The target is a TonB-dependent receptor domain-containing protein from Enterobacteriaceae.

Target sequence: MATEMELGWKWHSVNDNHMAEITLYQIDSKDVQGYVGVIGYQALSNMGDSRSRGIEYLWKSKLTPNHSISLGGMFNQSEFTSGEHKNKRPAYTPSYSSLISWEGLYGKEQKWSSRIAVRFNGPFYFNEQNNLEQGHYTVVDASISWHPTKQYELSIYAKNIGDALYRTYAFGNKAQLGNPREIGVQGSINF

Starting nanobody, numbered sequentially along the chain: EVQLVESGGGQVETGGSLRLSCQASGSTLFIQFMAWFRQRPGKEREFVATIDTFDHATTYGSSVKGRFTISRDNAKSTVYLQMNSLKPEDTAVYYCYAKTHRGHSWGQGTQVTVSS

In silico complex, binder last:
């Protein structure tokens, strides 16, 4: 069972080219369930009560007819308020996270486009003991696309351009990593 | 808040296949990963598979590894579970799960029944 309090603001420009949202929240939860164990044998366990509070934000803008930006993210303070893990931070709960993206259209008849996305991920723990941690990491993706006609699209992309090394899961001395840098091409045909 | 709606459950014979879908809506920007869990008759809810929202890294429960595949459609905020080579012991209510910084969200579940 959870009790939530929330205070939010929403704004839209008159022409709808810009919007922003900010939300403050606090959630008090009872009998929070968490996962314990090695990969492939995780079991669900009651971790006690918790409190989560923070700020969420979202901004989207068409800055010009050819350029758009999107920013979303949060800052979060979470802890168990009862049980074995009182005052510990719930596993897999970053203290902050943000995604910013930019899209552009270029060239004659806007047949070229580009996208850049930057993801900031704050530290989090892999367990409720808070003794195994992933630190902050940043991932940058980008692509350039060509649309010679409405029927065809050809893209060059790079994911995780900086080749950031981070763990998505860990237990004991075992870990799973996020995807490394990938550079490729992709084509599509629309009928 | 994130809302999760499962679909694709049903009845199938041993050795058959089903594909489950989970559509996420609401504040989906903040979903860190999504997962499938199941609850077999008389058993506690157990982990099936997970997929990271950003890099799509996957992890599977040992009883389903090699038979089930979790995937994600970025454009639709939808996660799928392709279940192949189904066995009677896979009979369960399957639940979609999403982890956010606020906590977690569960779907209402979809029944999968594998007959002999």
């Amino acid at each position: 069972m959870a009790t939530e309090m929330e205070l939010g603001w929403k704004w839209h420009s008159v022409n709808d080219n810009h919007m922003a949202e900010i939300t403050l929240y606090q959630i008090d939860s009872k009998d929070v369930q968490g996962y314990v164990g090695v990969i492939g044998y995780q079991a669900l366990s009651n971790m006690g009560d918790s409190r989560s509070r923070g700020i969420e934000y979202l901004w989207k803008s068409k800055l010009t007819p050819n350029h758009s930006i999107s920013l979303g993210g949060m800052f979060n303070q979470s802890e168990f308020t009862s049980g074995e893990h009182k005052n510990k931070r719930p596993a897999y709960t970053p203290s902050y996270s943000s995604l910013i993206s930019w899209e552009g259209l270029y060239g004659k008849e806007q047949k070229w486009s580009s996208r850049i996305a930057v993801r900031f991920n704050g530290p989090f723990y892999f367990n409720e003991q808070n003794n195994l941690e992933q630190g902050h990491y940043t991932v940058v993706d980008a692509s350039i696309s060509w649309h010679p006609t409405k029927q065809y699209e050809l893209s060059i992309y790079a994911k995780n351009i900086g080749d950031a090394l981070y763990r998505t899961y860990a237990f004991g001395n075992k870990a799973q990593l996020g995807n490394p840098r990938e550079i490729g091409v992709q084509g599509s045909i629309n009928f | 808040e994130v809302q999760l709606v499962e679909s694709g459950g049903g009845q199938v014979e041993t050795g058959g296949s089903l594909r489950l879908s989970c559509q996420a809506s609401g504040s989906t920007l903040f979903i860190q990963f999504m997962a499938w869990f199941r609850q077999r008759p008389g058993k506690e809810r157990e982990f099936v598979a997970t997929i990271d929202t950003f890099d799509h890294a996957t992890t599977y429960g040992s009883s389903v590894k090699g038979r089930f595949t979790i995937s994600r459609d970025n454009a639709k905020s939808t996660v799928y579970l392709q279940m192949n080579s189904l066995k009677p012991e896979d009979t369960a209510v399957y639940y979609c799960y999403a982890k956010t910084h606020r906590g977690h969200s569960w779907g209402q579940g979809t029944q999968v029944t594998v007959s002999s």

None of these binders was made or tested, so all structures and binding effects are predictions.

What happens when the binder takes L to R at position 29, Q to A at position 32 and T to A at position 58? This mutant is predicted to stabilize the complex and becomes the running best. In CDR1, L29 only grazes the target's L58, whereas R29 lies against it and hydrogen bonds to the backbone of target Y57. The alanines give up contacts: A32 leaves target P94, and A58 in CDR2 loses a backbone hydrogen bond to target Q176. Arginine's reach plausibly outweighs these losses, though its effect is not isolated.

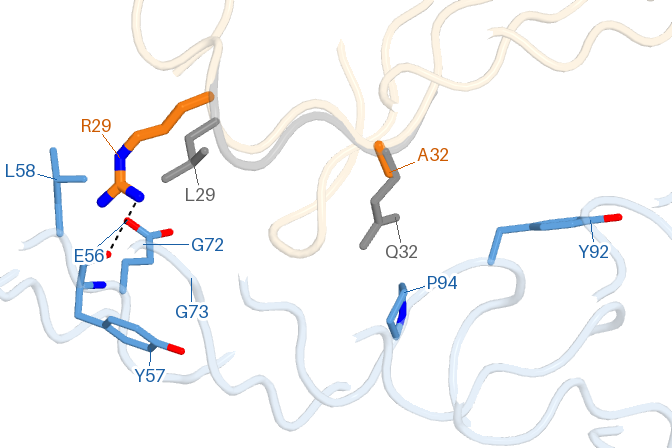
L to R at position 29 and Q to A at position 32 near target Y57, L58 and P94, with old side chains gray, new ones orange and target residues blue. The close-ups each come from a single predicted structure, whose polar contacts are dashed; the text follows the consensus of the predictions, so the two can differ.

How does the running best respond to F to Y at position 33, D to M at position 55 and R to K at position 102? The combination is expected to hurt badly and is dropped. The mutant cannot be placed reliably, so only the old contacts offer clues. F33 rests on target Y92, and D55 hydrogen bonds to target Y166 and N179. R102, in CDR3, forms salt bridges with target E4, E6 and E56 while lying against Y25 and I27. Lysine keeps the charge but lacks arginine's broad, flat tip, which may be needed to span these glutamates.

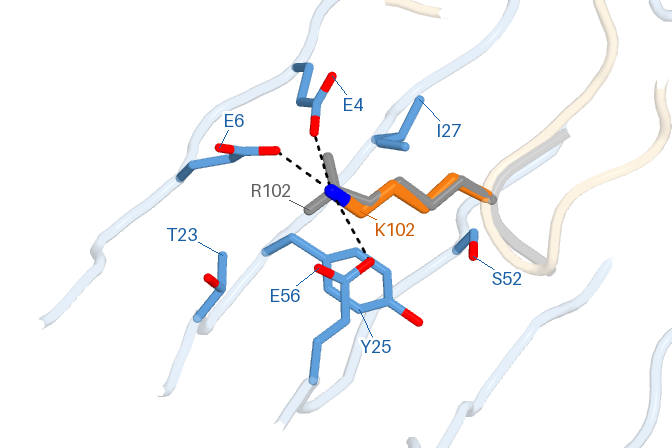
R to K at position 102, with target E4, E6, Y25, I27 and E56.

What about F to S at position 30, D to H at position 55 and A to Q at position 57? Strong destabilization is predicted, and none is kept. Small, polar S30 leaves the patch of target E56, G73 and M74 that phenylalanine covers. H55 trades the aspartate's bonds to target Y166 and N179 for one to D141. Q57 reaches the backbone of target L177 and N179, but binder R29 loses its backbone partner. The new hydrogen bonds apparently cannot replace what is lost.

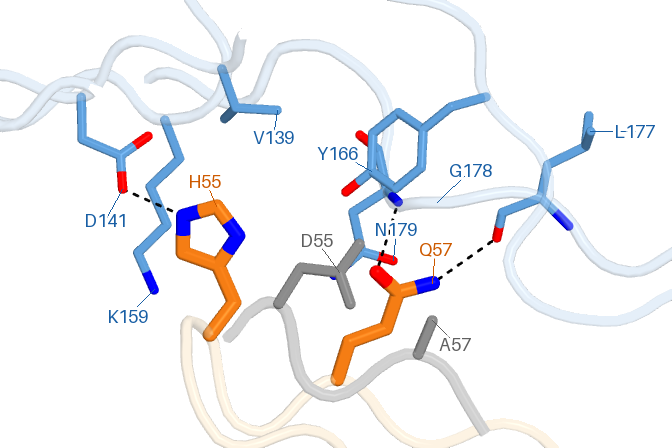
D to H at position 55 and A to Q at position 57, with target D141, Y166, L177 and N179.

What follows from F to Y at position 30, F to V at position 54 and R to K at position 102? These too are expected to hurt greatly, leaving the running best unchanged. No dependable binding arrangement emerges. Tyrosine adds a hydroxyl to the ring that sits by target G73 and M74, and valine shortens the side chain that meets target R119. Lysine again replaces the arginine among the target's glutamates, a shared suspect but not a proven cause.

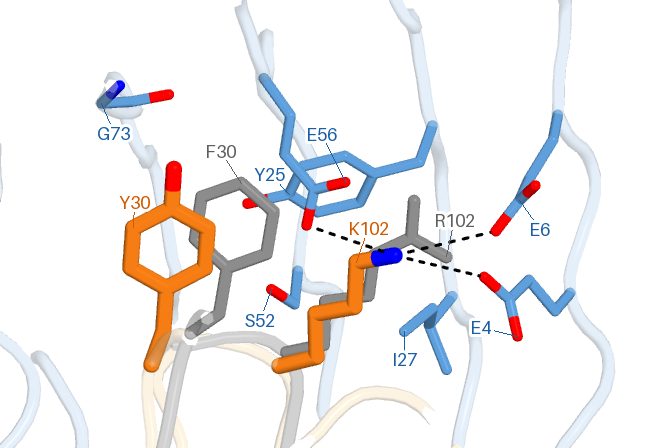
R to K at position 102 and F to Y at position 30, with target E4, E6, E56 and G73.

Within CDR2, what comes of T to I at position 53, F to Q at position 54 and A to T at position 57? Predicted stability is about the same, and the mutant is not adopted. Neither residue at 53 makes lasting contact. Q54 leans on target R119 as phenylalanine does, suggesting that a ring is unnecessary there. T57 settles against target Q176, where alanine only skims the neighboring residues.

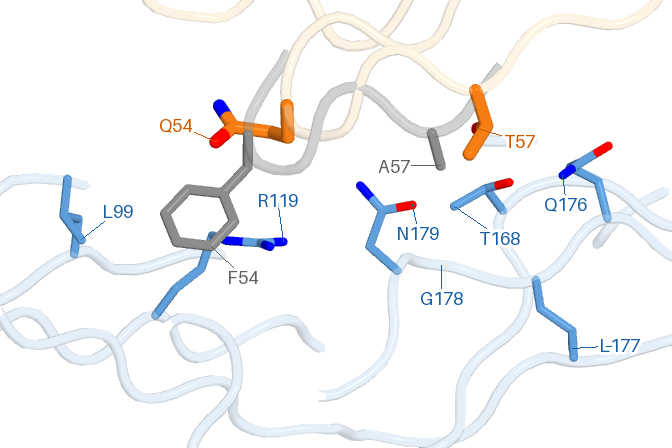
A to T at position 57 and F to Q at position 54, with target R119, Q176 and G178.

How do R to L at position 29, F to G at position 30 and D to W at position 55 fare? They are predicted to destabilize the complex severely and are discarded. The mutant's placement is too uncertain to read contacts from. Leucine cannot make arginine's side-chain bond to target Y57, glycine has nothing to cover target M74 with, and tryptophan puts a bulky ring where a small acid meets target Y166 and N179. Any of these could contribute.

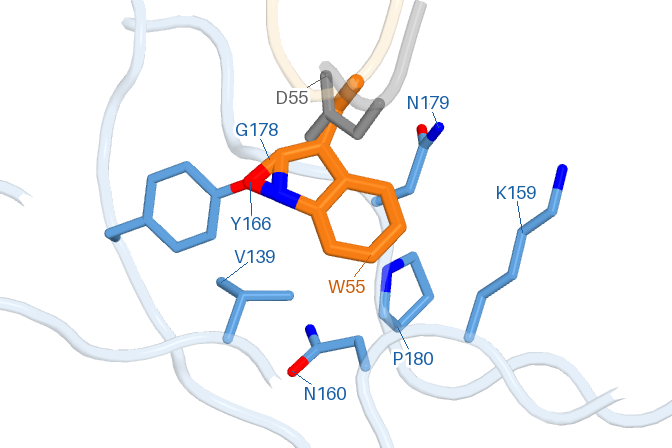
D to W at position 55, with target Y166, G178 and N179.

What is the effect of F to M at position 30 and F to M at position 54? The pair is expected to hurt considerably and is not kept. M54 still meets target R119, while M30 retains target G73 and M74 but loses E56. Since position 54 has already accepted a flexible side chain, position 30 is the likelier cause, although so small a contact change does not fully explain so large a setback.

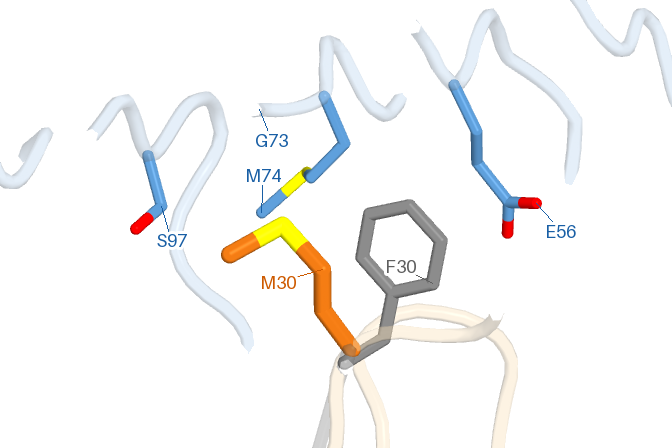
F to M at position 30, with target E56, G73, M74 and S97.

Where do F to Q at position 54, A to I at position 57 and H to P at position 101 lead? This set is expected to help, and all of it enters the running best. Q54 stays against target R119, and the larger, nonpolar I57 fits against target Q176 and G178. In CDR3, proline gives up histidine's contacts with target Y25 and E56 but stays against M74 and N76. Its backbone keeps hydrogen bonds to target S52 and N76 and adds one to S78. Proline's rigidity may hold the loop in a shape that suits these bonds.

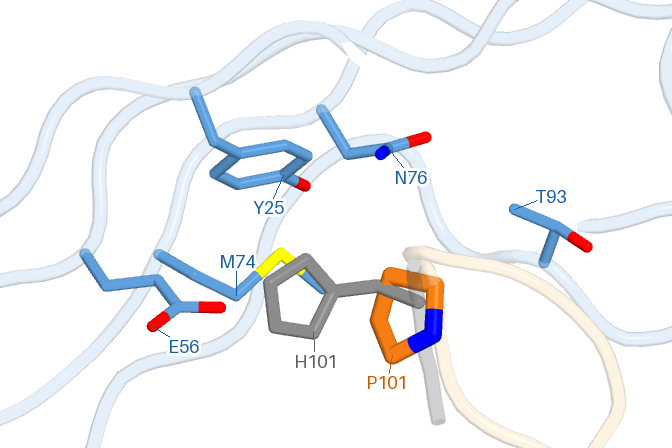
H to P at position 101, with target Y25, E56, M74 and N76.

What do F to Y at position 33 and R to H at position 102 do? A large loss of stability is predicted, so both are left behind. The mutant has no trustworthy position on the target. Tyrosine adds a polar group to a ring that lies against target I39 and Y92. Histidine, shorter than arginine and mostly uncharged, seems poorly suited to bridging target E4, E6 and E56.

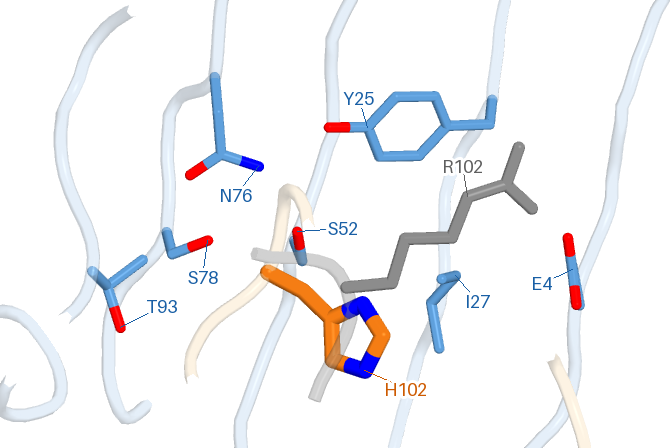
R to H at position 102, with target E4, Y25, I27 and S52.

And H to G at position 56 with H to N at position 104? Together they are predicted to stabilize the complex, giving a new running best. Position 56 makes no persistent contact before or after, so any effect of glycine may come through the shape of CDR2. In CDR3, H104 only brushes target V32, whereas the amide of N104 hydrogen bonds to the backbone of target Q33. Binder K99 also shifts its hydrogen bond from target T93 to the backbone of A91.

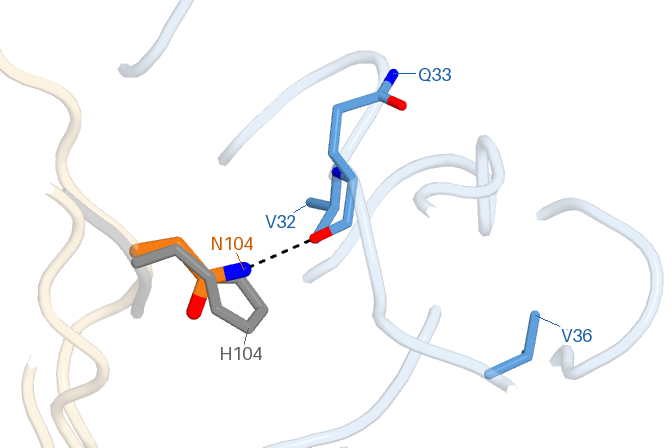
H to N at position 104, with target V32, Q33 and V36.

How does the design take F to L at position 30, F to R at position 33 and I to V at position 57? The mutant is expected to hurt, though less drastically than earlier setbacks, and is set aside. L30 preserves phenylalanine's partners. R33 abandons target Y35 and Y92 for a hydrogen bond to the backbone of T168, and the shorter V57 keeps target Q176 but loses G178. Binder D55 gains a salt bridge to target R119 while loosening its hold on G178 and N179. Lost packing may outweigh the new polar contacts.

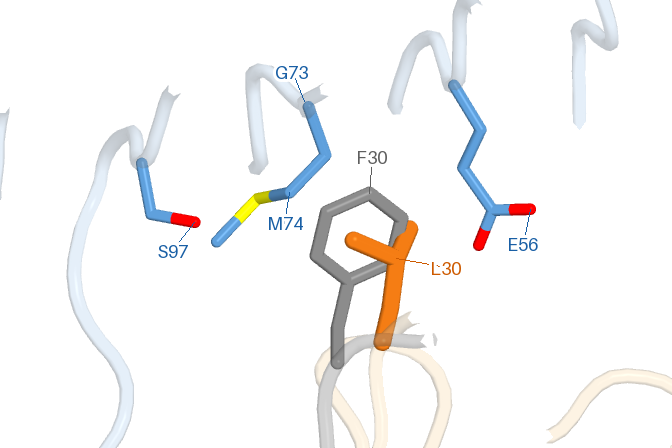
F to L at position 30, with target E56, G73 and M74.

What results from F to Y at position 33 and R to P at position 102? Predicted stability falls sharply, and neither mutation is retained. No reliable complex is modelled. Proline has neither the charge nor the reach for the target's glutamates. The tyrosine, replacing a ring next to target Y35 and Y92, appears only alongside mutations at 102, so its own effect is unknown.

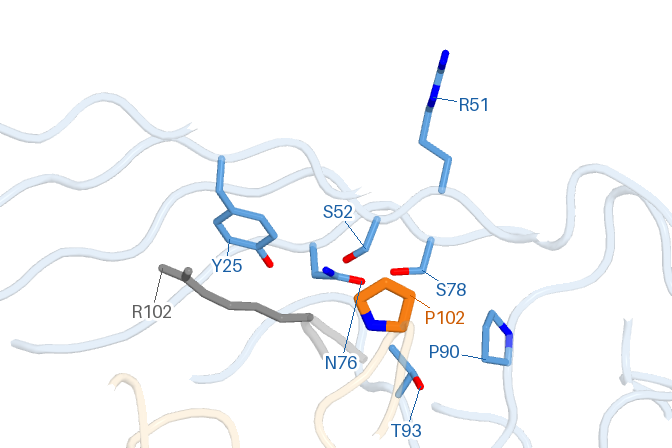
R to P at position 102, laid onto the earlier design's pose, with target Y25, S52, N76 and S78.

What about R to Y at position 29, Y to W at position 97 and R to T at position 102? They are expected to hurt substantially, and the running best stands. Again the mutant's location is uncertain. The mutations replace the arginine bonded to target Y57, enlarge the CDR3 ring beside target Y35, and remove the positive charge facing target E4, E6 and E56. That last loss fits the other results at 102.

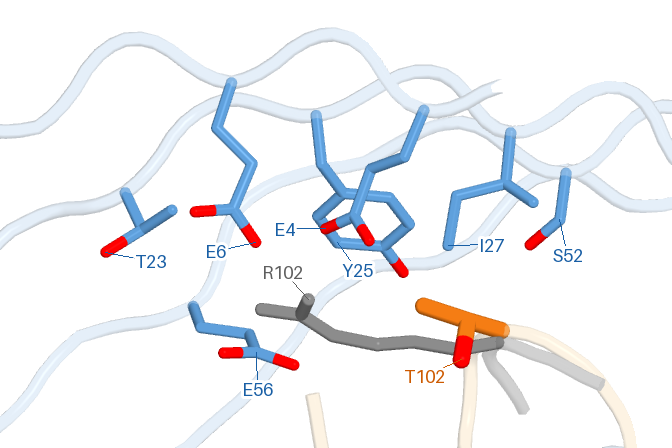
R to T at position 102, with target E4, E6, Y25 and E56.

How do R to K at position 29, F to G at position 30 and D to E at position 55 play out? The prediction is marked destabilization, and they are dropped. With no convincing placement, the causes remain inferences. Lysine and glutamate preserve charge but may misalign the hydrogen bonds to target Y57, Y166 and N179. Glycine also strips away the ring over target G73 and M74, so the conservative mutations cannot be judged separately.

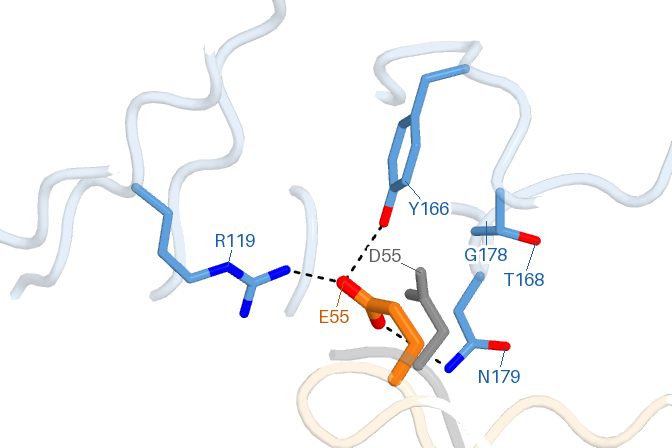
D to E at position 55, with target R119, Y166 and N179.

What happens with I to T at position 57 and P to H at position 101? This pair is expected to hurt a great deal and is not carried forward. H101 regains target Y25 and E56 but loses the backbone bond to S78. T57 no longer touches target G178, and binder D55 loses contact with G178 and its bond to the N179 backbone. This supports isoleucine and proline as a pair, without separating their contributions.

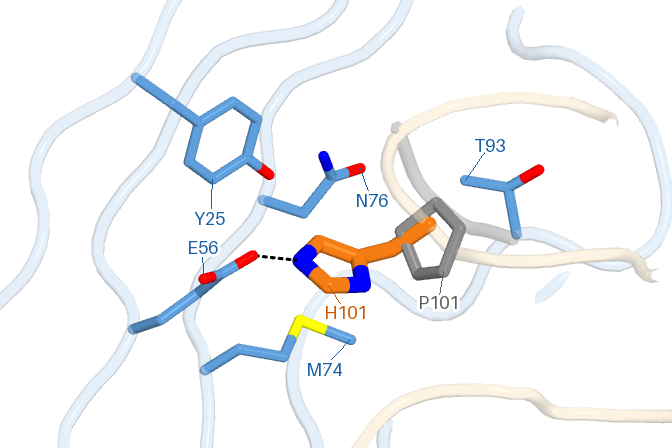
P to H at position 101, with target Y25, E56, M74 and N76.

The best design overall carries R29, A32, Q54, G56, I57, A58, P101 and N104. It is predicted to bind far better than the start, with a confidently modelled interface.

Final sequence: EVQLVESGGGQVETGGSLRLSCQASGSTRFIAFMAWFRQRPGKEREFVATIDTQDGIATYGSSVKGRFTISRDNAKSTVYLQMNSLKPEDTAVYYCYAKTPRGNSWGQGTQVTVSS

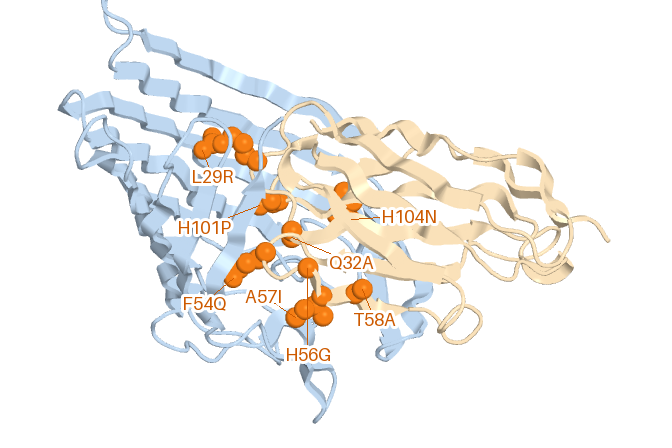
The whole final complex, with the target pale blue, the binder pale orange and side chains that differ from the start as orange spheres.

What does this target want from a binder? The predictions favor arginine at 102 for target E4, E6 and E56, phenylalanine at 30 over target G73 and M74, and a short acid at 55 for target Y166 and N179. Every mutant altering one of these does worse, though always with other mutations present. They also favor keeping binder F33 against target Y35 and Y92.

Around this core, the favored choices are proline at 101, isoleucine at 57 against target Q176 and G178, and side chains that reach the target's backbone, as R29 and N104 do. Position 54 accepts glutamine, which in the final design hydrogen bonds to target Y137 and Y166, while small residues are tolerated at 32, 56 and 58. The predictions argue against shrinking the side chains at 30 or 57, trading established packing for a new hydrogen bond, or assuming that the same charge makes a safe substitute.